Fitting a two-helix minibinder to a hemerythrin-like domain

How can a small protein cover exposed hydrocarbon while also satisfying the charges around it? That was the problem posed by this site on a hemerythrin-like metal-binding domain protein from Desulfuromonas thiophila, where leucine, proline and aromatic side chains lay among arginines and carboxylates.

The target sequence: MATICWKSCYEIGVGTFDAEHQNLVRLVNALYEGIRQHQGELLAQEVLDELILYTDKHFQHEEQYMEKYNYPAEARLHHQQEHQGLREQVLAYRQRLQSDPQNLLLPELFRFLRQWVLDHIVETDMQFGAFLRQHSVYDCGPPVL

The starting binder, 70 residues long: RRKLTRRELRRIMNDEMDDFLEDFSDFIRKINDDSDDDDDDEEVDIIYDFFFDVQDFMFDFFDFLLDKVQ

Modelled complex:
Amino acid sequence: MATICWKSCYEIGVGTFDAEHQNLVRLVNALYEGIRQHQGELLAQEVLDELILYTDKHFQHEEQYMEKYNYPAEARLHHQQEHQGLREQVLAYRQRLQSDPQNLLLPELFRFLRQWVLDHIVETDMQFGAFLRQHSVYDCGPPVL
Amino acid sequence: RRKLTRRELRRIMNDEMDDFLEDFSDFIRKINDDSDDDDDDEEVDIIYDFFFDVQDFMFDFFDFLLDKVQ
């Protein structure tokens, strides 16, 4: 299955962020299902918009906790650069989809998102999760208002 | 004869998946360039279904292979 099946080895050990990561995976899988059902460019853009909004909220939540616990500057910068990289890439895909009448970008977009989410969770978010657990943080509150 | 690691096998499999996506994209472009028929959208959908079925199979096959390497 090309969709992501959630595995315990993806868990960073911080319950709130693990739940948010599972919701990101759900949105990526929803994109794939929409493409497979021939629901077209309109549905892909709607799912992509929802994914953009949710990832931005999730990234802000993580960055709030990086600041709160003084996550080391080098690791924080690298993590924030990955977040900014995704923001730029999904906006570029959103623009390119507006001029893709042959739907050639949809498989590429899904493959990009699938790989990015898995790599980010397993490597970069895992390091942040380990840091939070060293500070005895195993669950986070909702984003600060 | 060095044995492949799980990490090296994943890299090879990812490369094969990328090559398949590129070949598929090239194939669709050739079909669309050669056709003037308005019914091409249904044929492209059928070809997309085949692509996604093959991709699903490749992921299942690669997962099976990765389990055997450990």

Structures and outcomes alike were computed rather than measured, each effect coming from a comparison of modelled interfaces. In every round a script made swaps in the parent, the best design up to that point. Swapped residues always belong to the binder, and the partners named for them belong to the target.

At the start, the binder's first helix ran along the target's Leu104, Pro107 and Arg111. Its second crossed His38 and Arg36 to reach the target's amino terminus.

Round one combined N32M and F59T. The binder's Asn32 had rested against Gln102, and Phe59 against Met1, Ala2 and Arg114. The variant was predicted to bind more weakly and could not be placed reliably. Threonine may have been too small to replace the ring, though either swap could have been responsible.

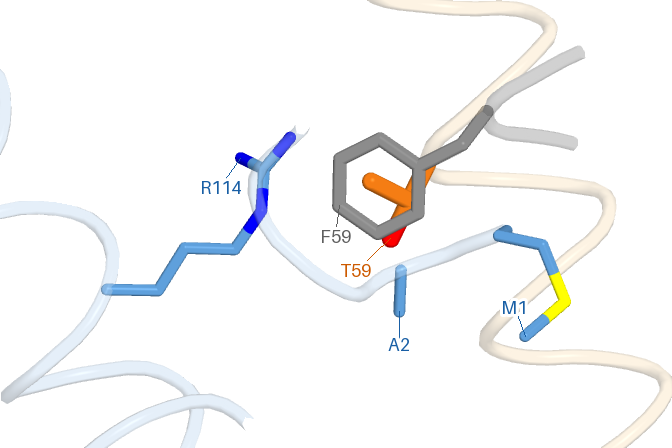
F59T beside the target's Met1, Ala2 and Arg114, with the old side chain gray, the new one orange and target residues blue, as in all the close-ups. These views use one predicted model apiece and draw its polar contacts as dashes; a bond that most other predictions lack is treated as absent in the text.

Round two brought M17Y, F51L and F52I. Met17 had grazed Arg111, Phe51 had lain on Pro107, and Phe52 had touched Tyr32, Ile35, Arg36 and Pro107. The predicted effect was negative, with no dependable binding geometry. Removing two neighbouring rings perhaps left this hydrophobic patch poorly covered.

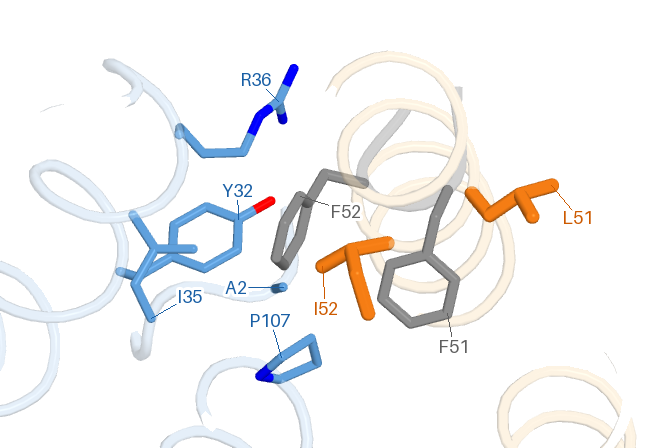
F52I and F51L, overlaid on the parent's pose, near the target's Tyr32, Ile35, Arg36 and Pro107.

In round three, N32D changed the amide next to Gln102, while D53A replaced an aspartate salt-bridged to Arg36. Weaker binding was predicted, and the docking was uncertain. Alanine cannot form that bridge, which offered one plausible cause.

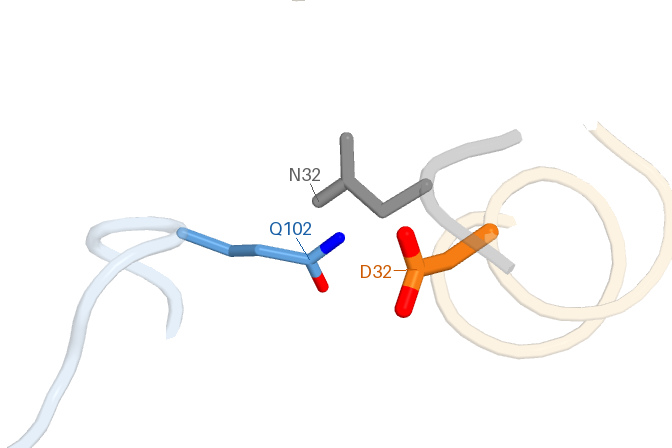
N32D beside the target's Gln102.

Round four paired F52M with F59G, exchanging the ring on Ile35 and Pro107 and the ring on Ala2 and Arg114. This design was predicted to bind more weakly, without settling into a clear position. Glycine offers no side chain for packing and tends to loosen helices, so it was a reasonable suspect.

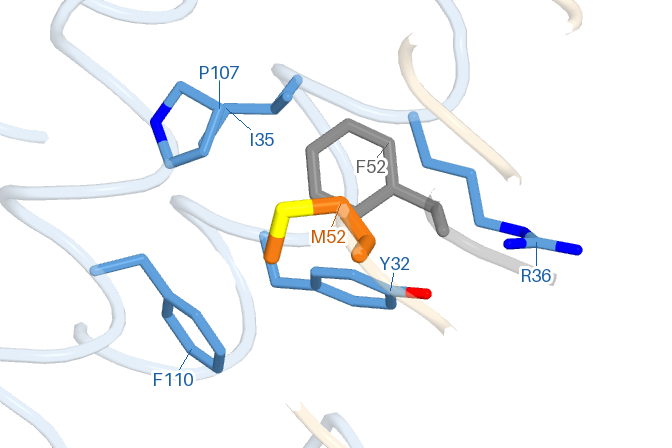
F52M among the target's Tyr32, Ile35, Arg36, Pro107 and Phe110.

Round five replaced the same two rings using F52M and F59Y. The predicted effect was positive, and this became the parent. Met52 kept the phenylalanine's partners and added a backbone hydrogen bond to Arg36, while Tyr59 lay on Ala2 and Arg114. Elsewhere the binder's Phe24 reached Pro107 and Tyr48 reached Ile35, although Leu21 left Glu108. Only position 59 differed from round four, so tyrosine was favored over glycine there, probably for its packing and helix stability. Methionine's own contribution remained unknown.

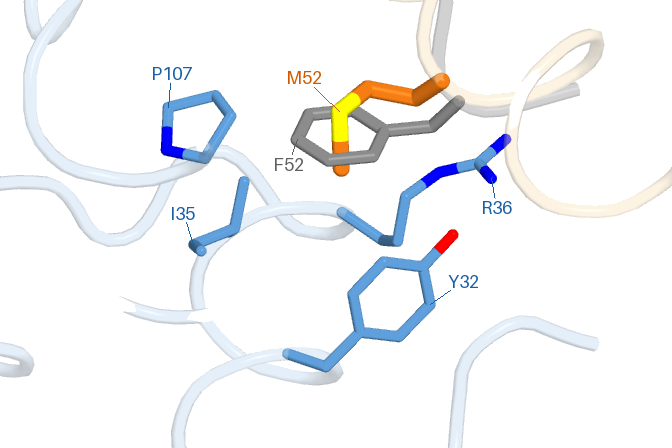
F52M with the target's Tyr32, Ile35, Arg36 and Pro107.

Round six tested L21P alone, at a leucine now leaning on Arg111. The variant was predicted to bind much more weakly, and no trustworthy complex emerged. Proline lacks the backbone hydrogen that a helix needs, so it probably distorted the first helix as well as removing the leucine's contact.

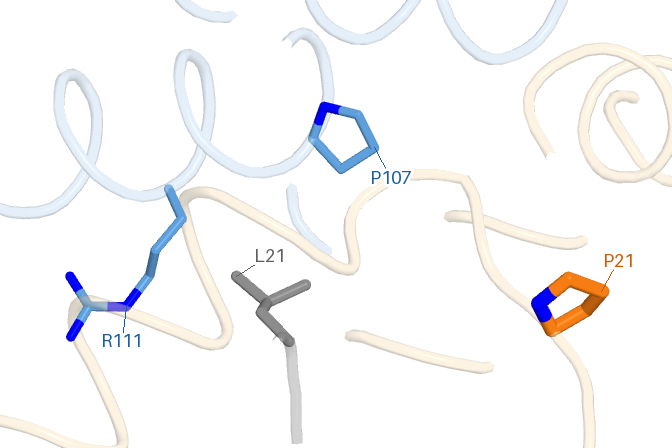
L21P, overlaid on the parent's pose, near the target's Pro107 and Arg111.

N14T, M17Y and Y48L came together in round seven. Asn14 had hydrogen-bonded to Arg111 and Gln115, and Met17 had lain against Arg111. Tyr48 had covered Ile35 and Pro107 while hydrogen-bonding to the backbone of Asn103. The predicted effect was negative, and the new contacts were unresolved. Leucine could not supply the tyrosine's hydrogen bond, one of several possible losses.

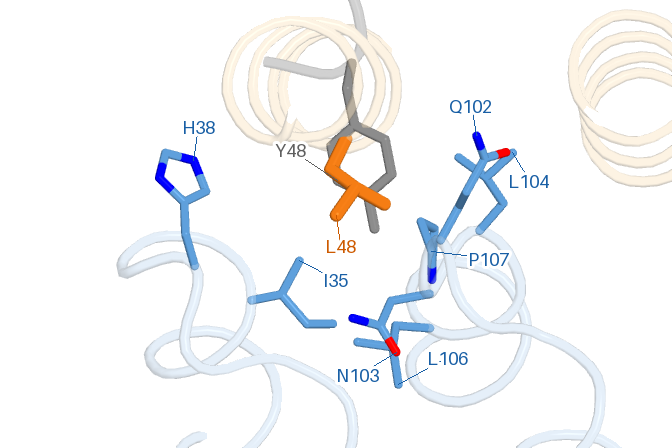
Y48L near the target's Ile35, His38, Asn103 and Pro107.

Round eight used M17D and Y48H, again altering the methionine on Arg111 and the tyrosine spanning Ile35, Pro107 and Asn103. Far weaker binding was predicted, with no credible placement. Both replacements were shorter and more polar, which may have cost hydrophobic contact on both helices.

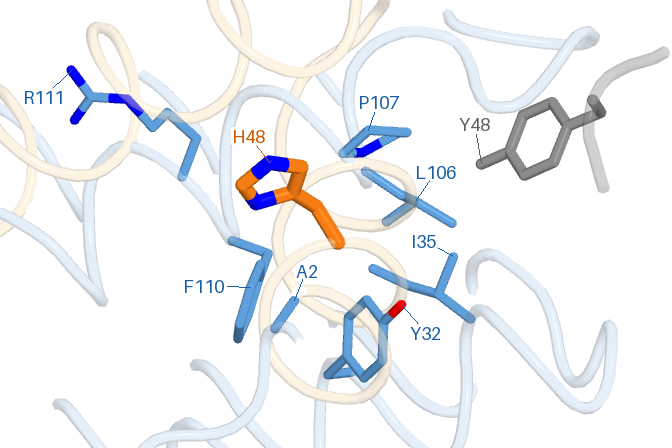
Y48H, overlaid on the parent's pose, near the target's Ile35, Leu106 and Pro107.

Round nine combined L21K, Y48Q and D63E. Leu21 had rested on Arg111, Tyr48 had its three partners, and Asp63 had only brushed Lys7. The predicted effect was strongly negative, leaving the arrangement of the chains in doubt. Lysine may have repelled the arginine, and glutamine lacked the tyrosine's broad face, but neither was tested alone.

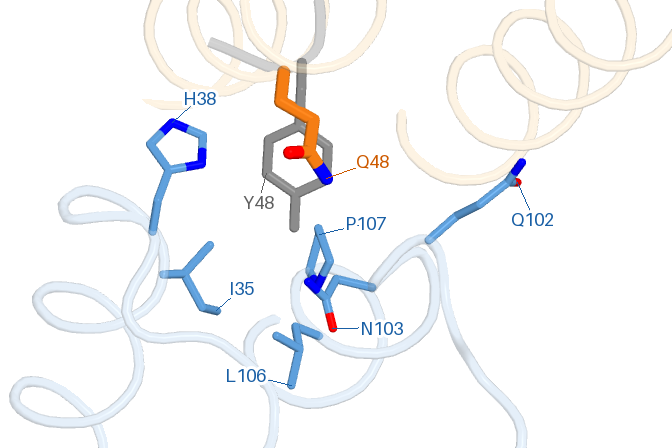
Y48Q, overlaid on the parent's pose, near the target's Ile35, His38, Asn103 and Pro107.

In round ten, I28V shortened a side chain touching Leu104, and D60F replaced an aspartate hydrogen-bonded to the backbone of Met1. The design was predicted to bind more weakly. Val28 still touched Leu104, but Phe60 found no lasting partner, and the binder's Phe24 shifted from Pro107 to Leu104. The missing hydrogen bond was a likely contributor.

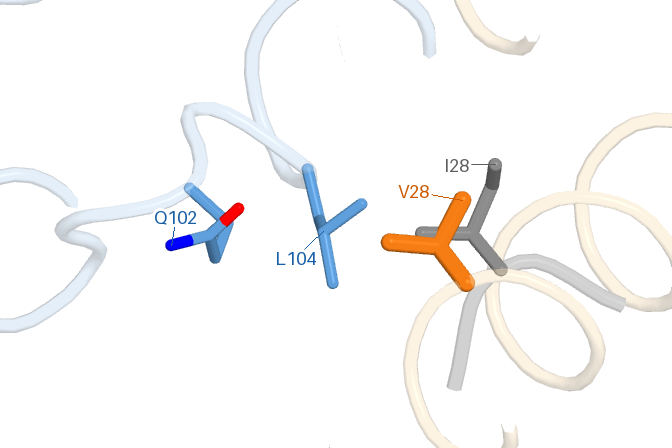
I28V beside the target's Gln102 and Leu104.

Round eleven made the single swap D53V, at the aspartate paired with Arg36. Its predicted effect was negative, and the binder's position became unclear. Like alanine in round three, valine removed the charge, suggesting that the salt bridge mattered.

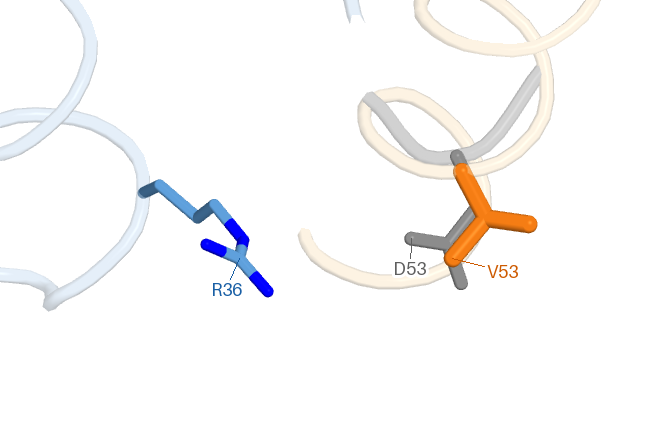
D53V beside the target's Arg36.

Round twelve joined L21K to N32E. The leucine had contacted Arg111, and the asparagine had hydrogen-bonded to Gln102. This pair was predicted to bind much more weakly and gave no convincing complex. Both designs carrying Lys21 had now fallen sharply, consistent with a poor fit beside the arginine, although both carried other swaps.

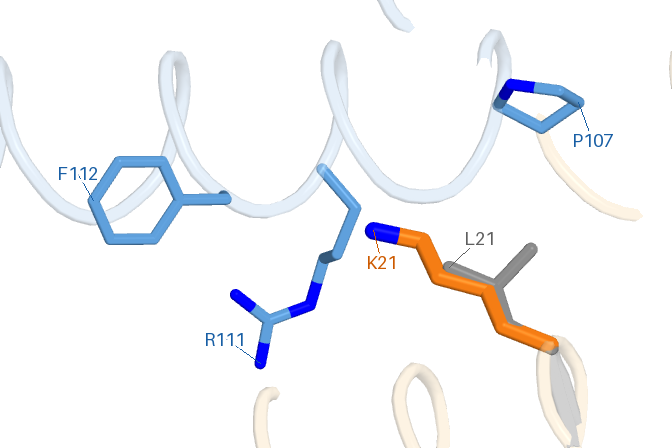
L21K, overlaid on the parent's pose, near the target's Pro107, Arg111 and Phe112.

Round thirteen introduced F24Y, D56P and D63N. Phe24 had sat on Pro107, and Asp63 at the fringe near Lys7. Asp56 had touched Met1, hydrogen-bonded to Tyr32 and the Ala2 backbone, and formed a salt bridge with Arg36. A large negative effect was predicted, with no reliable docking. Proline probably disrupted both that network and the helix, though the other swaps may have added to the loss.

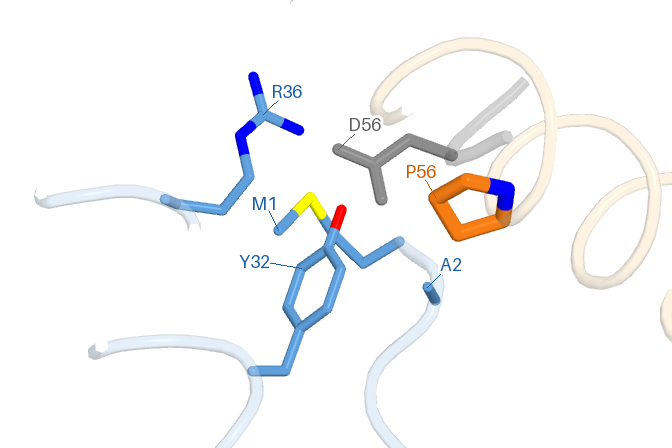
D56P, overlaid on the parent's pose, with the target's Met1, Ala2, Tyr32 and Arg36.

Round fourteen brought N14Y, S25K and D34N. Asn14 had hydrogen-bonded to Arg111 and Gln115, Ser25 had scarcely reached Leu104, and Asp34 had no regular partner. The variant was predicted to bind much more tightly and became the parent. Tyr14 lay against Gln115, Lys25 stretched across Leu104 to a salt bridge with Glu108, and Asn34 stayed out of contact. The binder's Phe24 also gained Leu104, while Met52 lost Tyr32 and Glu22 came close to the like-charged Glu108. Lysine's hydrocarbon stem and charged tip seemed well suited to this surface, but the credit belonged to the three swaps together.

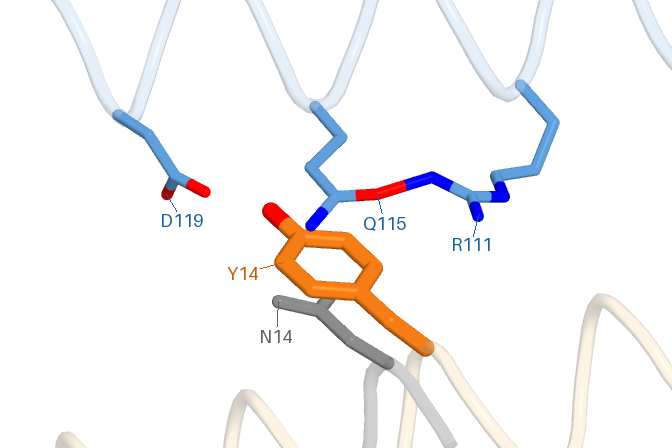
N14Y near the target's Arg111, Gln115 and Asp119.

Round fifteen tried Y14N, N32R and M52L. Tyr14 had lain on Gln115, Asn32 had hydrogen-bonded to Gln102, and Met52 had contacted Arg36 and Pro107. The predicted effect was negative. Asn14 touched Arg111 and hydrogen-bonded to Gln115, Arg32 met Gln102 without a hydrogen bond, and Leu52 kept the methionine's contacts while adding Ile35. With gains and losses mixed, the contacts gave no clear explanation.

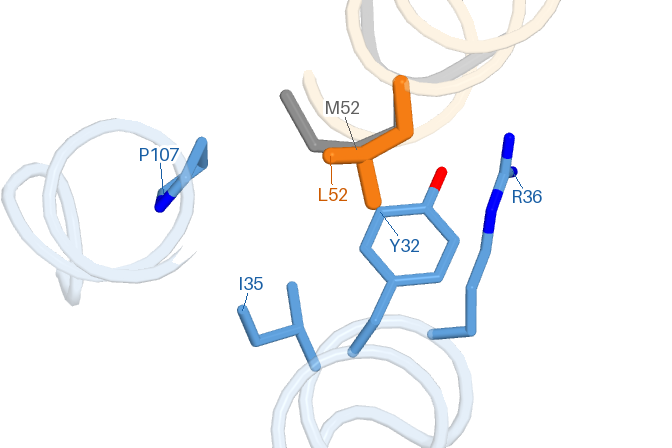
M52L among the target's Tyr32, Ile35, Arg36 and Pro107.

In round sixteen, V44D changed a valine that only skimmed Gln102. The design was predicted to bind more weakly. Asp44 made no persistent contact, while the binder's Phe24 lost Pro107 and Asn32 lost its hydrogen bond to Gln102. The valine may have helped to hold those residues in position.

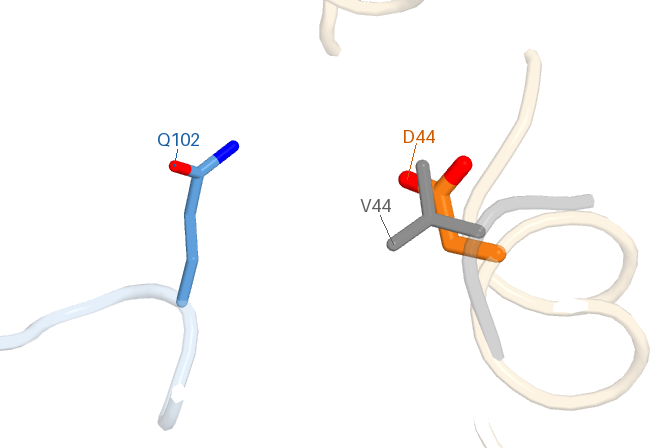
V44D near the target's Gln102.

Round seventeen tested Q55M, at a glutamine in slight contact with Tyr32 and Pro107. Tighter binding was predicted, and the swap was carried forward. Met55 packed against Tyr32, and the binder's Tyr14 gained packing and a hydrogen bond with Asp119. A flexible nonpolar side chain probably suited the target's aromatic ring better than an amide did.

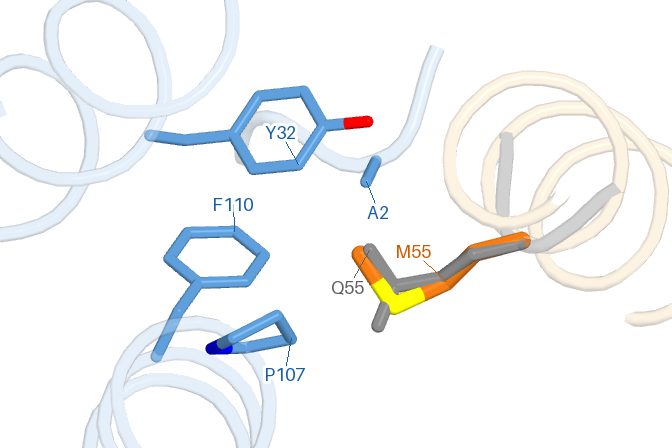
Q55M among the target's Ala2, Tyr32, Pro107 and Phe110.

Round eighteen combined F24Y and K25A. Phe24 had covered Leu104 and Pro107, and Lys25 had linked Leu104 with Glu108. The predicted effect was strongly negative. Both new residues merely grazed Leu104, and the salt bridge was gone. The binder's Tyr48 moved its hydrogen bond from the Asn103 backbone to that of Ile35 and touched His38, Met52 regained Tyr32, and Glu22 left Glu108. Those shifts apparently could not offset the loosening of the first helix, for which either swap might have been responsible.

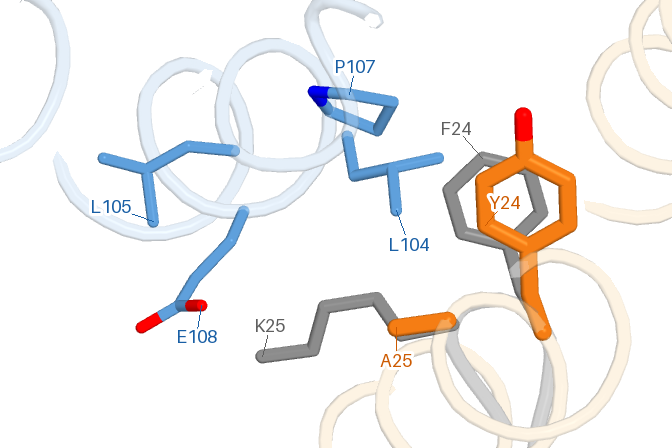
F24Y and K25A beside the target's Leu104, Leu105, Pro107 and Glu108.

The best design overall came from round seventeen and carried N14Y, S25K, D34N, F52M, Q55M and F59Y. Its interface was modelled with confidence, and it was predicted to bind much more tightly than the starting binder.

Its sequence: RRKLTRRELRRIMYDEMDDFLEDFKDFIRKINDNSDDDDDDEEVDIIYDFFMDVMDFMYDFFDFLLDKVQ

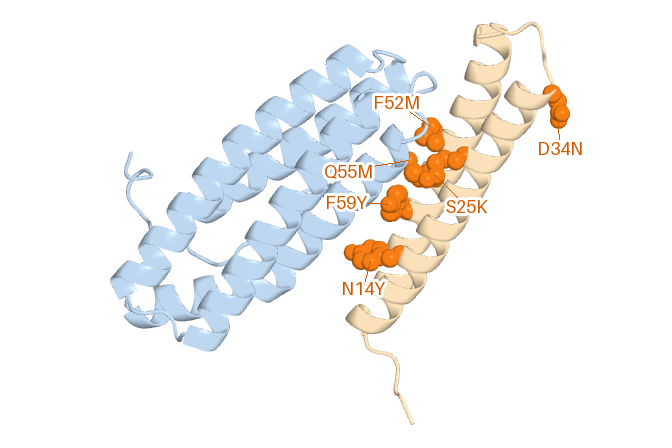
The final complex, with the target pale blue, the binder pale orange and side chains that differ from the start as orange spheres.

What, then, did this target want? The predictions favored nonpolar cover over its Leu104, Pro107 and the stem of Arg111, supplied by the binder's Met17, Leu21, Phe24 and Ile28. On the second helix they favored Tyr48 over Ile35 and Pro107, a sizeable nonpolar residue at 52, methionine at 55 against Tyr32, and an aromatic ring at 59 against Ala2 and Arg114.

Around that core they favored matched polar partners: the binder's Asp53 and Asp56 for Arg36, Lys25 for Glu108, Tyr14 for Gln115 and Asp119, Asn32 for Gln102, and Asp60 for the Met1 backbone. Salt bridges from the binder's Asp18 to Arg111 and Arg7 to Glu123 were present but never tested.

Single swaps argued against proline at 21, aspartate at 44 and valine at 53. With less certainty, since the swaps came in groups, the predictions also discouraged lysine at 21, tyrosine at 24, proline at 56, smaller side chains at 48 or 59, and giving up the lysine at 25.